# Reshaping a nanobody against a Kocuria response regulator

The target is a response regulator transcription factor from Kocuria carniphila, possibly just one domain of it. The nanobody sits on a patch of helices and adjoining loops that mixes polar, charged and hydrophobic side chains.

Target sequence: MHAQTHDLTIIGNVFQRLQAVRRSAGVPELTPREFDVLERLRQGLMNREIAEIFHITENTVEYHMKNLLQKLGARNRLEVIERASSLGI

Starting nanobody: EVQLVESGGGLVQAGGSLRLSCVASGITIDRFAMAWYRQPPGNERDWVATIEGSILRYADSVKGRFTVSRDNAKNTLYLQMNSLEPEDTATYYCWDDVEAIWGQGTLVTVSS

A model of the two together, with the target as the first chain:
Amino acid sequence: MHAQTHDLTIIGNVFQRLQAVRRSAGVPELTPREFDVLERLRQGLMNREIAEIFHITENTVEYHMKNLLQKLGARNRLEVIERASSLGI
Amino acid sequence: EVQLVESGGGLVQAGGSLRLSCVASGITIDRFAMAWYRQPPGNERDWVATIEGSILRYADSVKGRFTVSRDNAKNTLYLQMNSLEPEDTATYYCWDDVEAIWGQGTLVTVSS
Repeated sequence: MHAQTHDLTIIGNVFQRLQAVRRSAGVPELTPREFDVLERLRQGLMNREIAEIFHITENTVEYHMKNLLQKLGARNRLEVIERASSLGI
Repeated sequence: EVQLVESGGGLVQAGGSLRLSCVASGITIDRFAMAWYRQPPGNERDWVATIEGSILRYADSVKGRFTVSRDNAKNTLYLQMNSLEPEDTATYYCWDDVEAIWGQGTLVTVSS
């Protein structure tokens, strides 16, 4: 798995600056992995497919999904995508 | 504060063995995925192995030679590396999928 622009923990200063901007605008603070999951949701991938890409189990994907739902106030995967888009993330 | 600290890297001849350790603090490592990645000189970080519960996964290039394991009492993740090849030369990183954090890395150099 490559470190990608969305997984900004490798470029830590940029990620921290983005998180500070998001906090001041009231946008939920997502972890780098939660951003990774969000991007795969946008691509239409199911949890099993996401798990394969990340080399993890669906249980861990579900953990990240649960956190995404909670942080974005969403009830399902489609609402996660819609809420993230409306918040500019 | 959550931290991952890798150790056990060094210089080893081809065919040799090394065991890497990753000590976690501020988290419990027993329920969700932890992984080893490696970054060869001048290259991108590549996945090596993942442990999640009793489920172990390995990159094809290391299957049969590397074993990932953990000791929950010591909150430590291990990578046993056998039959090392020069292509295994890299900085090895510990990754915690839940906290989405990396350790600082430990350098492994395999000489021919």

The site includes target P32 and R33 and the stretch from H55 to H64. Numbering runs sequentially along each chain, without an antibody scheme. All structures here are computed, and each outcome is judged from the modelled interface rather than measured. Every replacement is made in the nanobody, on the best design so far, called the parent sequence.

## V to F at position 98

V98 in CDR3 rests against target Y63. Does an aromatic ring make a better partner?

Predicted binding is reduced, and the variant has no reliable pose. Phenylalanine may be too bulky here.

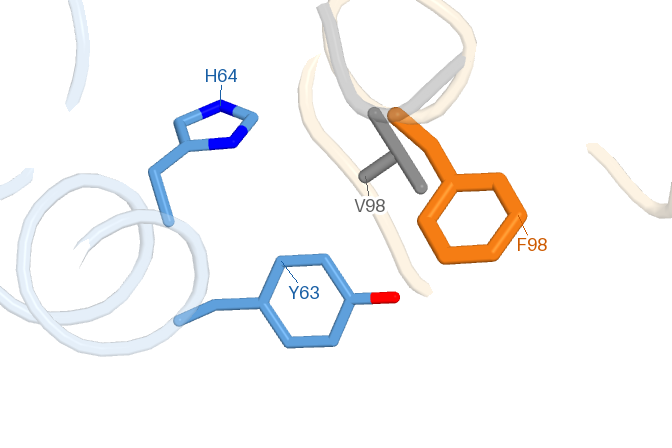
V to F at position 98, with the old side chain gray, the new one orange, and target Y63 and H64 blue. In every panel, a dashed line is a polar contact in that particular model; the description keeps to bonds found in a majority of the models.

## E to N at position 52, D to T at position 97

E52 in CDR2 hydrogen bonds to target T57 and T60. D97 in CDR3 forms a salt bridge with target R33, hydrogen bonds to H64 and touches I56 and T60. What happens when both acids become neutral?

Predicted binding is greatly reduced, with no dependable pose. Losing the salt bridge is a plausible cause, though either replacement could contribute.

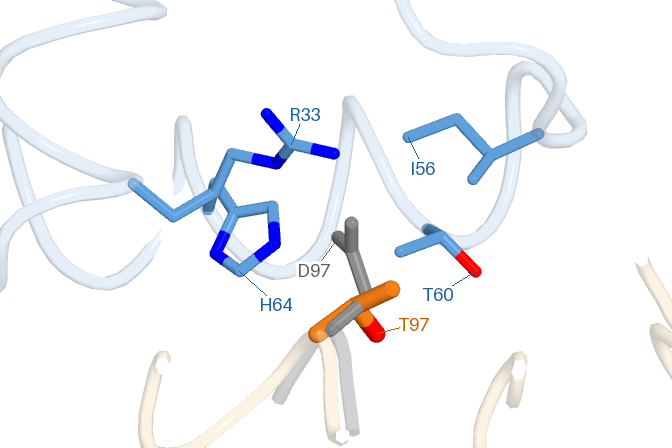
D to T at position 97, overlaid on the parent pose beside target R33, I56, T60 and H64.

## R to W at position 57, W to Q at position 95

The nanobody's R57 in CDR2 grazes target H55, I56 and T57, while W95 in CDR3 brushes target T9 and R33. How does changing these light contacts play out?

The pair reduces predicted binding. No trustworthy pose emerges, and the sparse original contacts do not explain why.

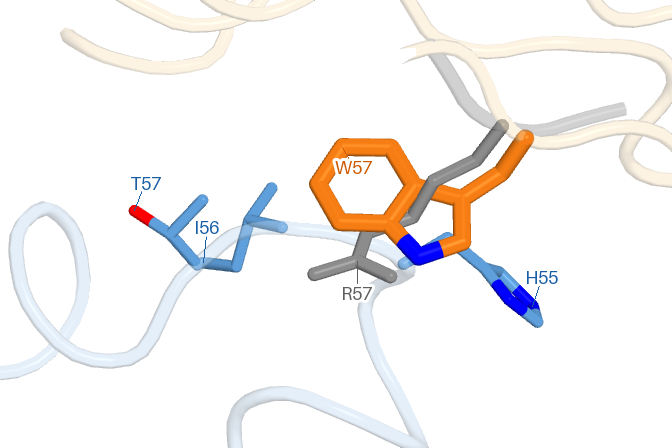
R to W at position 57, near target H55, I56 and T57.

## T to F at position 50

T50 in CDR2 hydrogen bonds to the backbone of target H55. Does phenylalanine suit this spot?

Predicted binding is reduced, and the nanobody's placement becomes uncertain. The ring lacks threonine's hydroxyl and may crowd the target loop.

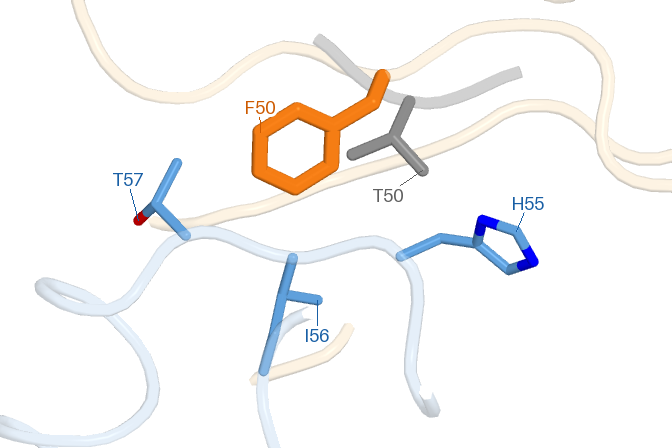
T to F at position 50, beside target H55, I56 and T57.

## F to Y at position 32

F32 in CDR1 lies against target T60 and Y63. What does adding a hydroxyl do?

It improves predicted binding, and this variant becomes the parent sequence. Y32 keeps both contacts. Nanobody A33 gains packing and a backbone hydrogen bond with target T60, and E52 gains a hydrogen bond to target N59. The benefit may therefore come from how the neighbouring residues settle.

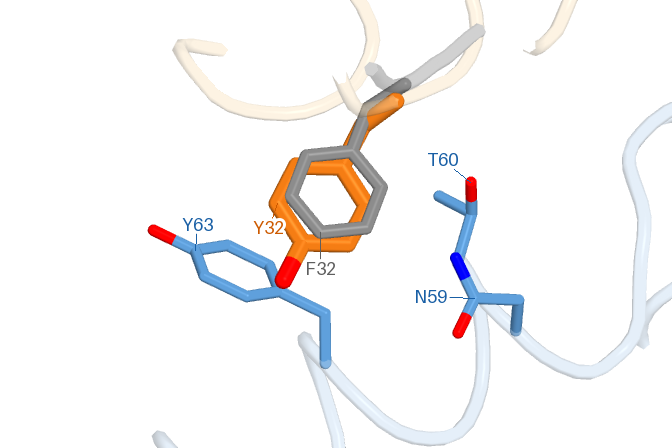
F to Y at position 32, with target N59, T60 and Y63.

## E to R at position 52

E52 now hydrogen bonds to target T57, N59 and T60. Can a positive side chain take its place?

Predicted binding is sharply reduced, leaving no convincing pose. Arginine is longer and donates hydrogen bonds where glutamate accepts them, so it probably mismatches this polar cluster.

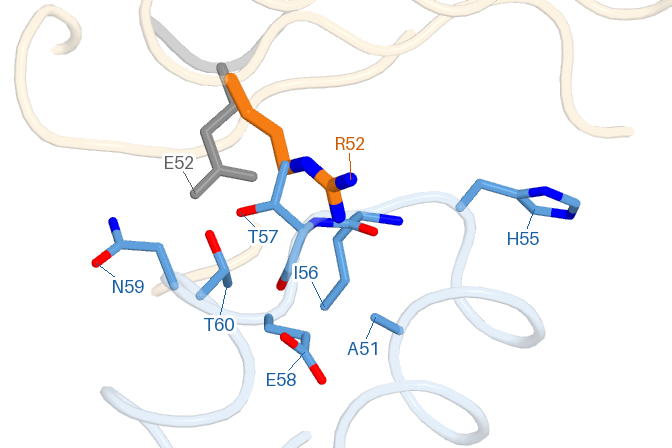
E to R at position 52, overlaid on the parent pose near target residues including T57, N59 and T60.

## A to M at position 33, D to Q at position 97

A33 in CDR1 sits against target I56 and T60, and D97 engages target R33 and H64. How do longer, neutral side chains fare?

Predicted binding is greatly reduced, and the pose is unresolved. Methionine may overfill a tight space, and glutamine cannot form the salt bridge, but this variant does not separate those effects.

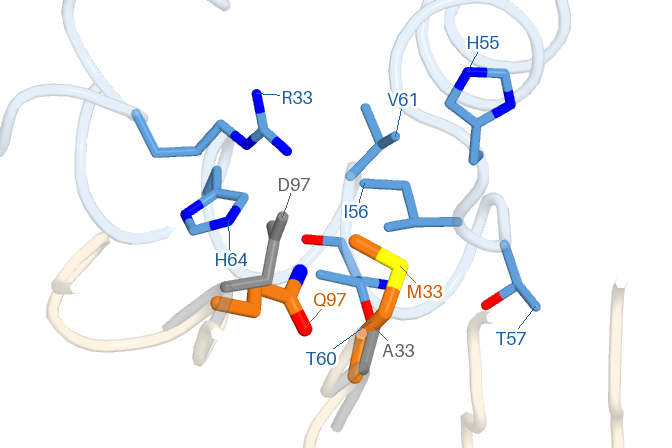
A to M at position 33 and D to Q at position 97, overlaid on the parent pose near target R33, I56, T60 and H64.

## I to T at position 55, A to K at position 100

I55 in CDR2 touches target T57, while A100 in CDR3 touches target P32 and R33. What if both become more polar?

The result is strongly reduced predicted binding, without a reliable pose. Lysine could be repelled by target R33, and threonine may give up some packing.

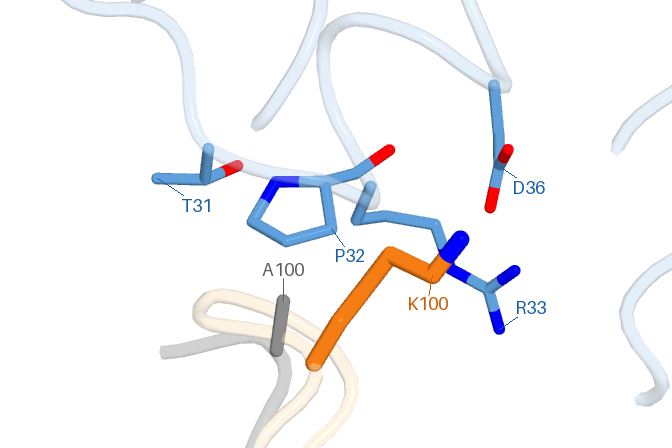
A to K at position 100, overlaid on the parent pose beside target T31, P32, R33 and D36.

## T to N at position 50

Can asparagine stand in for T50, which hydrogen bonds to the backbone of target H55?

Predicted binding is reduced. N50 keeps that bond and also leans against H55, but nanobody E52 loses its bond to target N59. As with phenylalanine, a side chain larger than threonine may disturb the local fit.

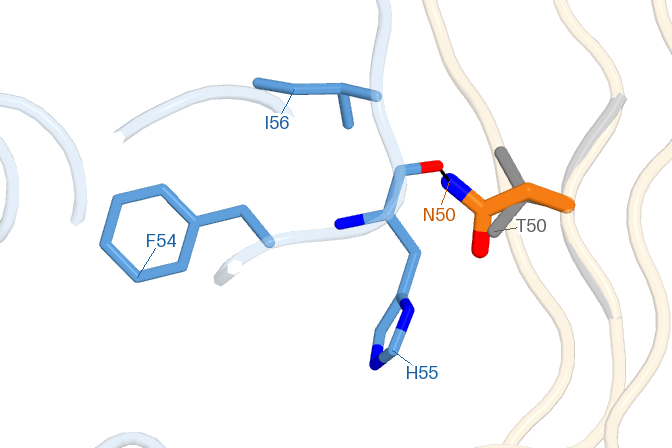
T to N at position 50 near target F54, H55 and I56, with the parent overlaid on the new pose.

## R to H at position 57

In the current parent sequence, R57 contacts target H55 and hydrogen bonds to the backbone of I56. What does histidine change?

Predicted binding is essentially unchanged, so the parent sequence stays. H57 only skims target I56, suggesting that arginine's hydrogen bond contributes little.

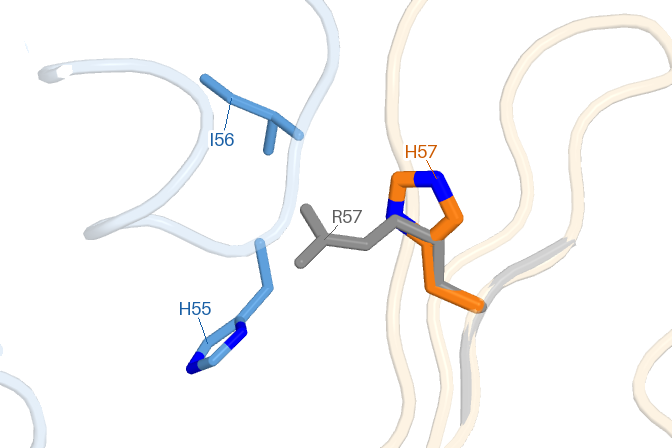
R to H at position 57 near target H55 and I56, with the parent overlaid on the new pose.

## A to G at position 33, D to E at position 97

A33 touches target I56 and T60, and D97 pairs with target R33 and H64. What follows from trimming one and lengthening the other?

Predicted binding is about unchanged, and neither replacement is kept. E97 preserves the salt bridge and a hydrogen bond to target H64, while G33 has no stable contact. Nanobody E52 loses its bonds to target N59 and the T60 backbone, and I55 leaves target T57. Retaining the negative charge may be why these losses are tolerated.

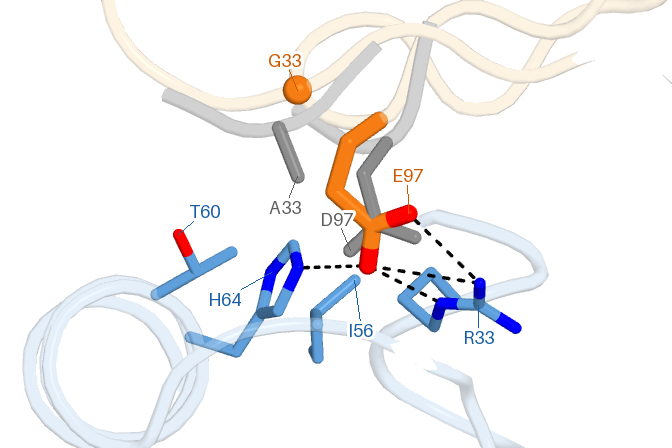
A to G at position 33 and D to E at position 97, with target R33, I56, T60 and H64.

## E to D at position 52, A to S at position 100

E52 bonds to target T57, N59 and T60, and A100 rests on target P32 and R33. How do a shorter acid and an added hydroxyl work together?

Predicted binding is improved, and both enter the parent sequence. In a shifted pose, D52 bonds to target T57 and T60, while S100 touches target P32 and adds a hydrogen bond to the R33 backbone. Target T60 loses its bond to the nanobody's A33 backbone and its packing with D97. The new serine bond or the less flexible acid may outweigh those losses.

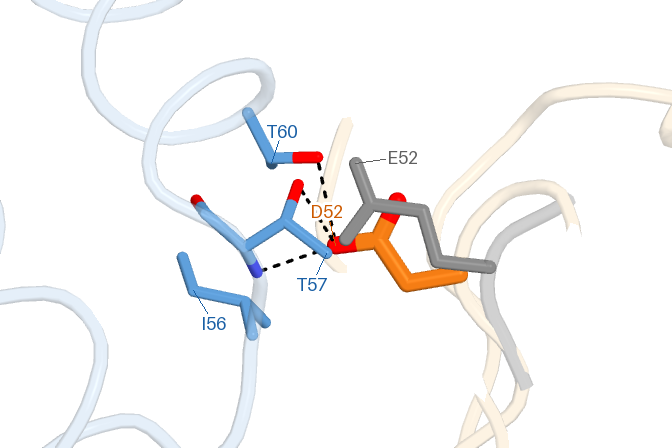
E to D at position 52 near target I56, T57 and T60, with the parent overlaid on the new pose.

## V to F at position 98, on the updated parent sequence

V98 still touches target Y63. Does phenylalanine behave differently in this setting?

Again, predicted binding is reduced. F98 reaches Y63, but the pose moves and nanobody A33 loses its packing against target T60. Making room for the ring probably costs fit elsewhere.

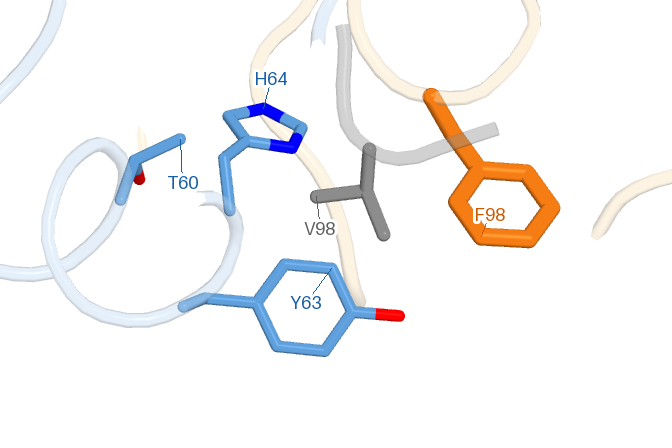
V to F at position 98, beside target T60, Y63 and H64.

## E to N at position 99

E99 in CDR3 makes no lasting contact with the target. Does replacing it matter?

Predicted binding is improved, and N99 is carried forward. It has no lasting contact either, so the contacts leave this gain unexplained.

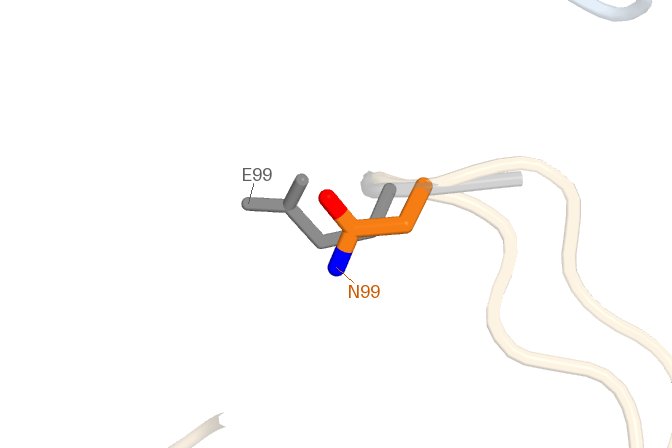
E to N at position 99, with no target residue close enough to draw.

## W to R at position 95, D to G at position 97

W95 lightly touches target R33, while D97 holds its salt bridge to that residue and bonds to target H64. What do arginine and glycine do here?

They greatly reduce predicted binding, and no credible pose remains. Removing the acid while adding a positive charge near target R33 is likely unfavourable, and glycine may also loosen the loop.

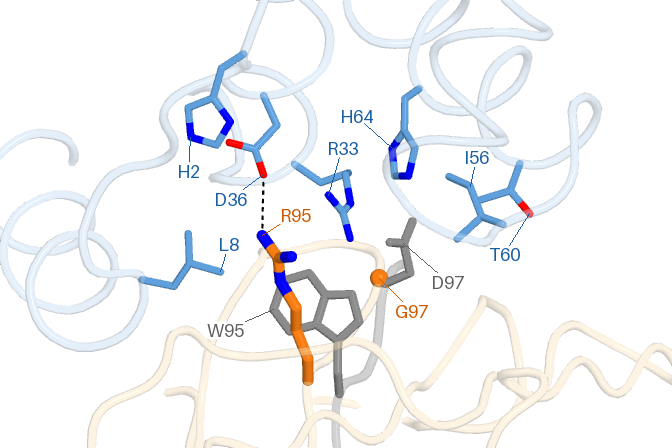
W to R at position 95 and D to G at position 97, with target residues including R33, D36 and H64.

## A to L at position 33, I to A at position 55

A33 contacts target T60, and I55 contacts target T57. What if the first grows and the second shrinks?

Predicted binding is heavily reduced, with no settled pose. Leucine may crowd position 33, as suspected for methionine, though lost packing at position 55 could also matter.

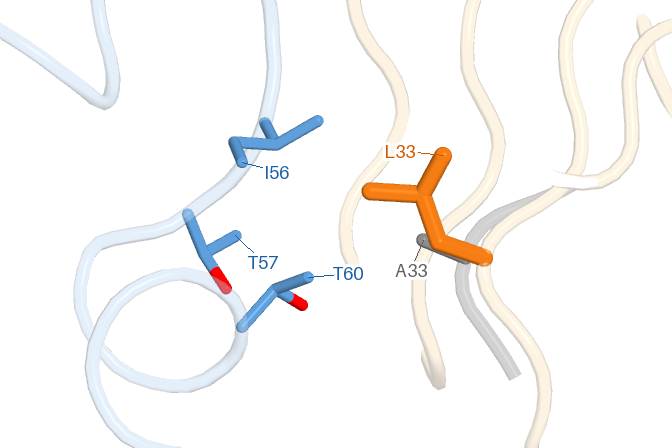
A to L at position 33, near target I56, T57 and T60.

## D to S at position 30, R to I at position 57

D30 in CDR1 has no consistent target contact, and R57 now only grazes target H55, I56 and T57. What comes of removing both charges?

Predicted binding is improved, and both replacements are kept. I57 packs against target I56. As the pose shifts, nanobody Y32 picks up packing with target N59, T60 and Y63, while D97 loses its backbone hydrogen bond to target H64. The hydrophobic pairing is a plausible reason, but a contribution from S30, which has no consistent contact, cannot be excluded.

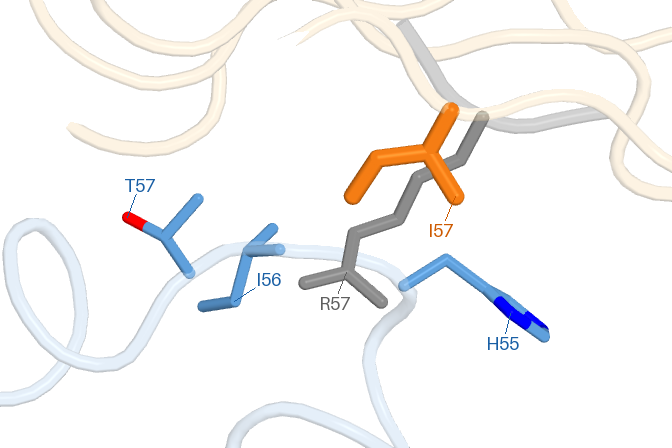
R to I at position 57, beside target H55, I56 and T57.

## What this target wants from a binder

The best design carries S30, Y32, D52, I57, N99 and S100. Its predicted binding is greatly improved over the start, and its interface is modelled with confidence.

Final nanobody: EVQLVESGGGLVQAGGSLRLSCVASGITISRYAMAWYRQPPGNERDWVATIDGSILIYADSVKGRFTVSRDNAKNTLYLQMNSLEPEDTATYYCWDDVNSIWGQGTLVTVSS

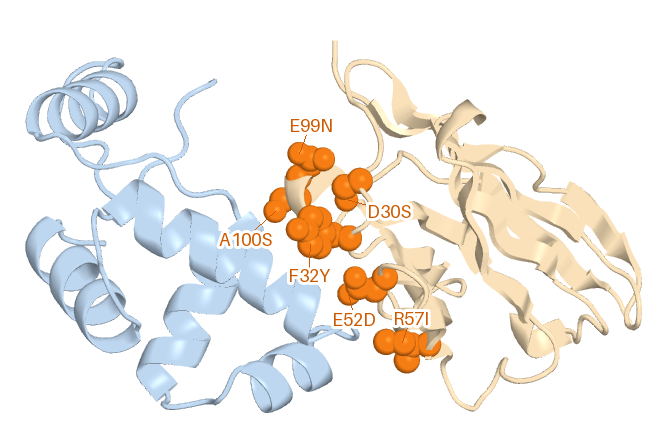
The final complex, with the target pale blue, the nanobody pale orange and the replaced side chains as orange spheres.

The predictions favor two acidic anchors on the nanobody. Position 97 pairs with target R33 and H64, and position 52 hydrogen bonds to target T57 and T60. Every variant that removes either acid fares far worse, although most carry a second replacement.

Around these anchors, the models favor compact side chains: alanine at 33 against target I56 and T60, threonine at 50 by target H55, valine at 98 against target Y63, and serine at 100 by the target R33 backbone. Tyrosine at 32 covers target N59, T60 and Y63. Framework W47 and the isoleucines at 57 and 55 pack along the target loop at H55, I56 and T57, respectively. Asparagine is preferred to glutamate at 99 for no visible reason.

The predictions argue against extra bulk at 50, 98 and probably 33, and against arginine at 52. Positive charges at 95 or 100, close to target R33, also look risky, though neither is tested alone.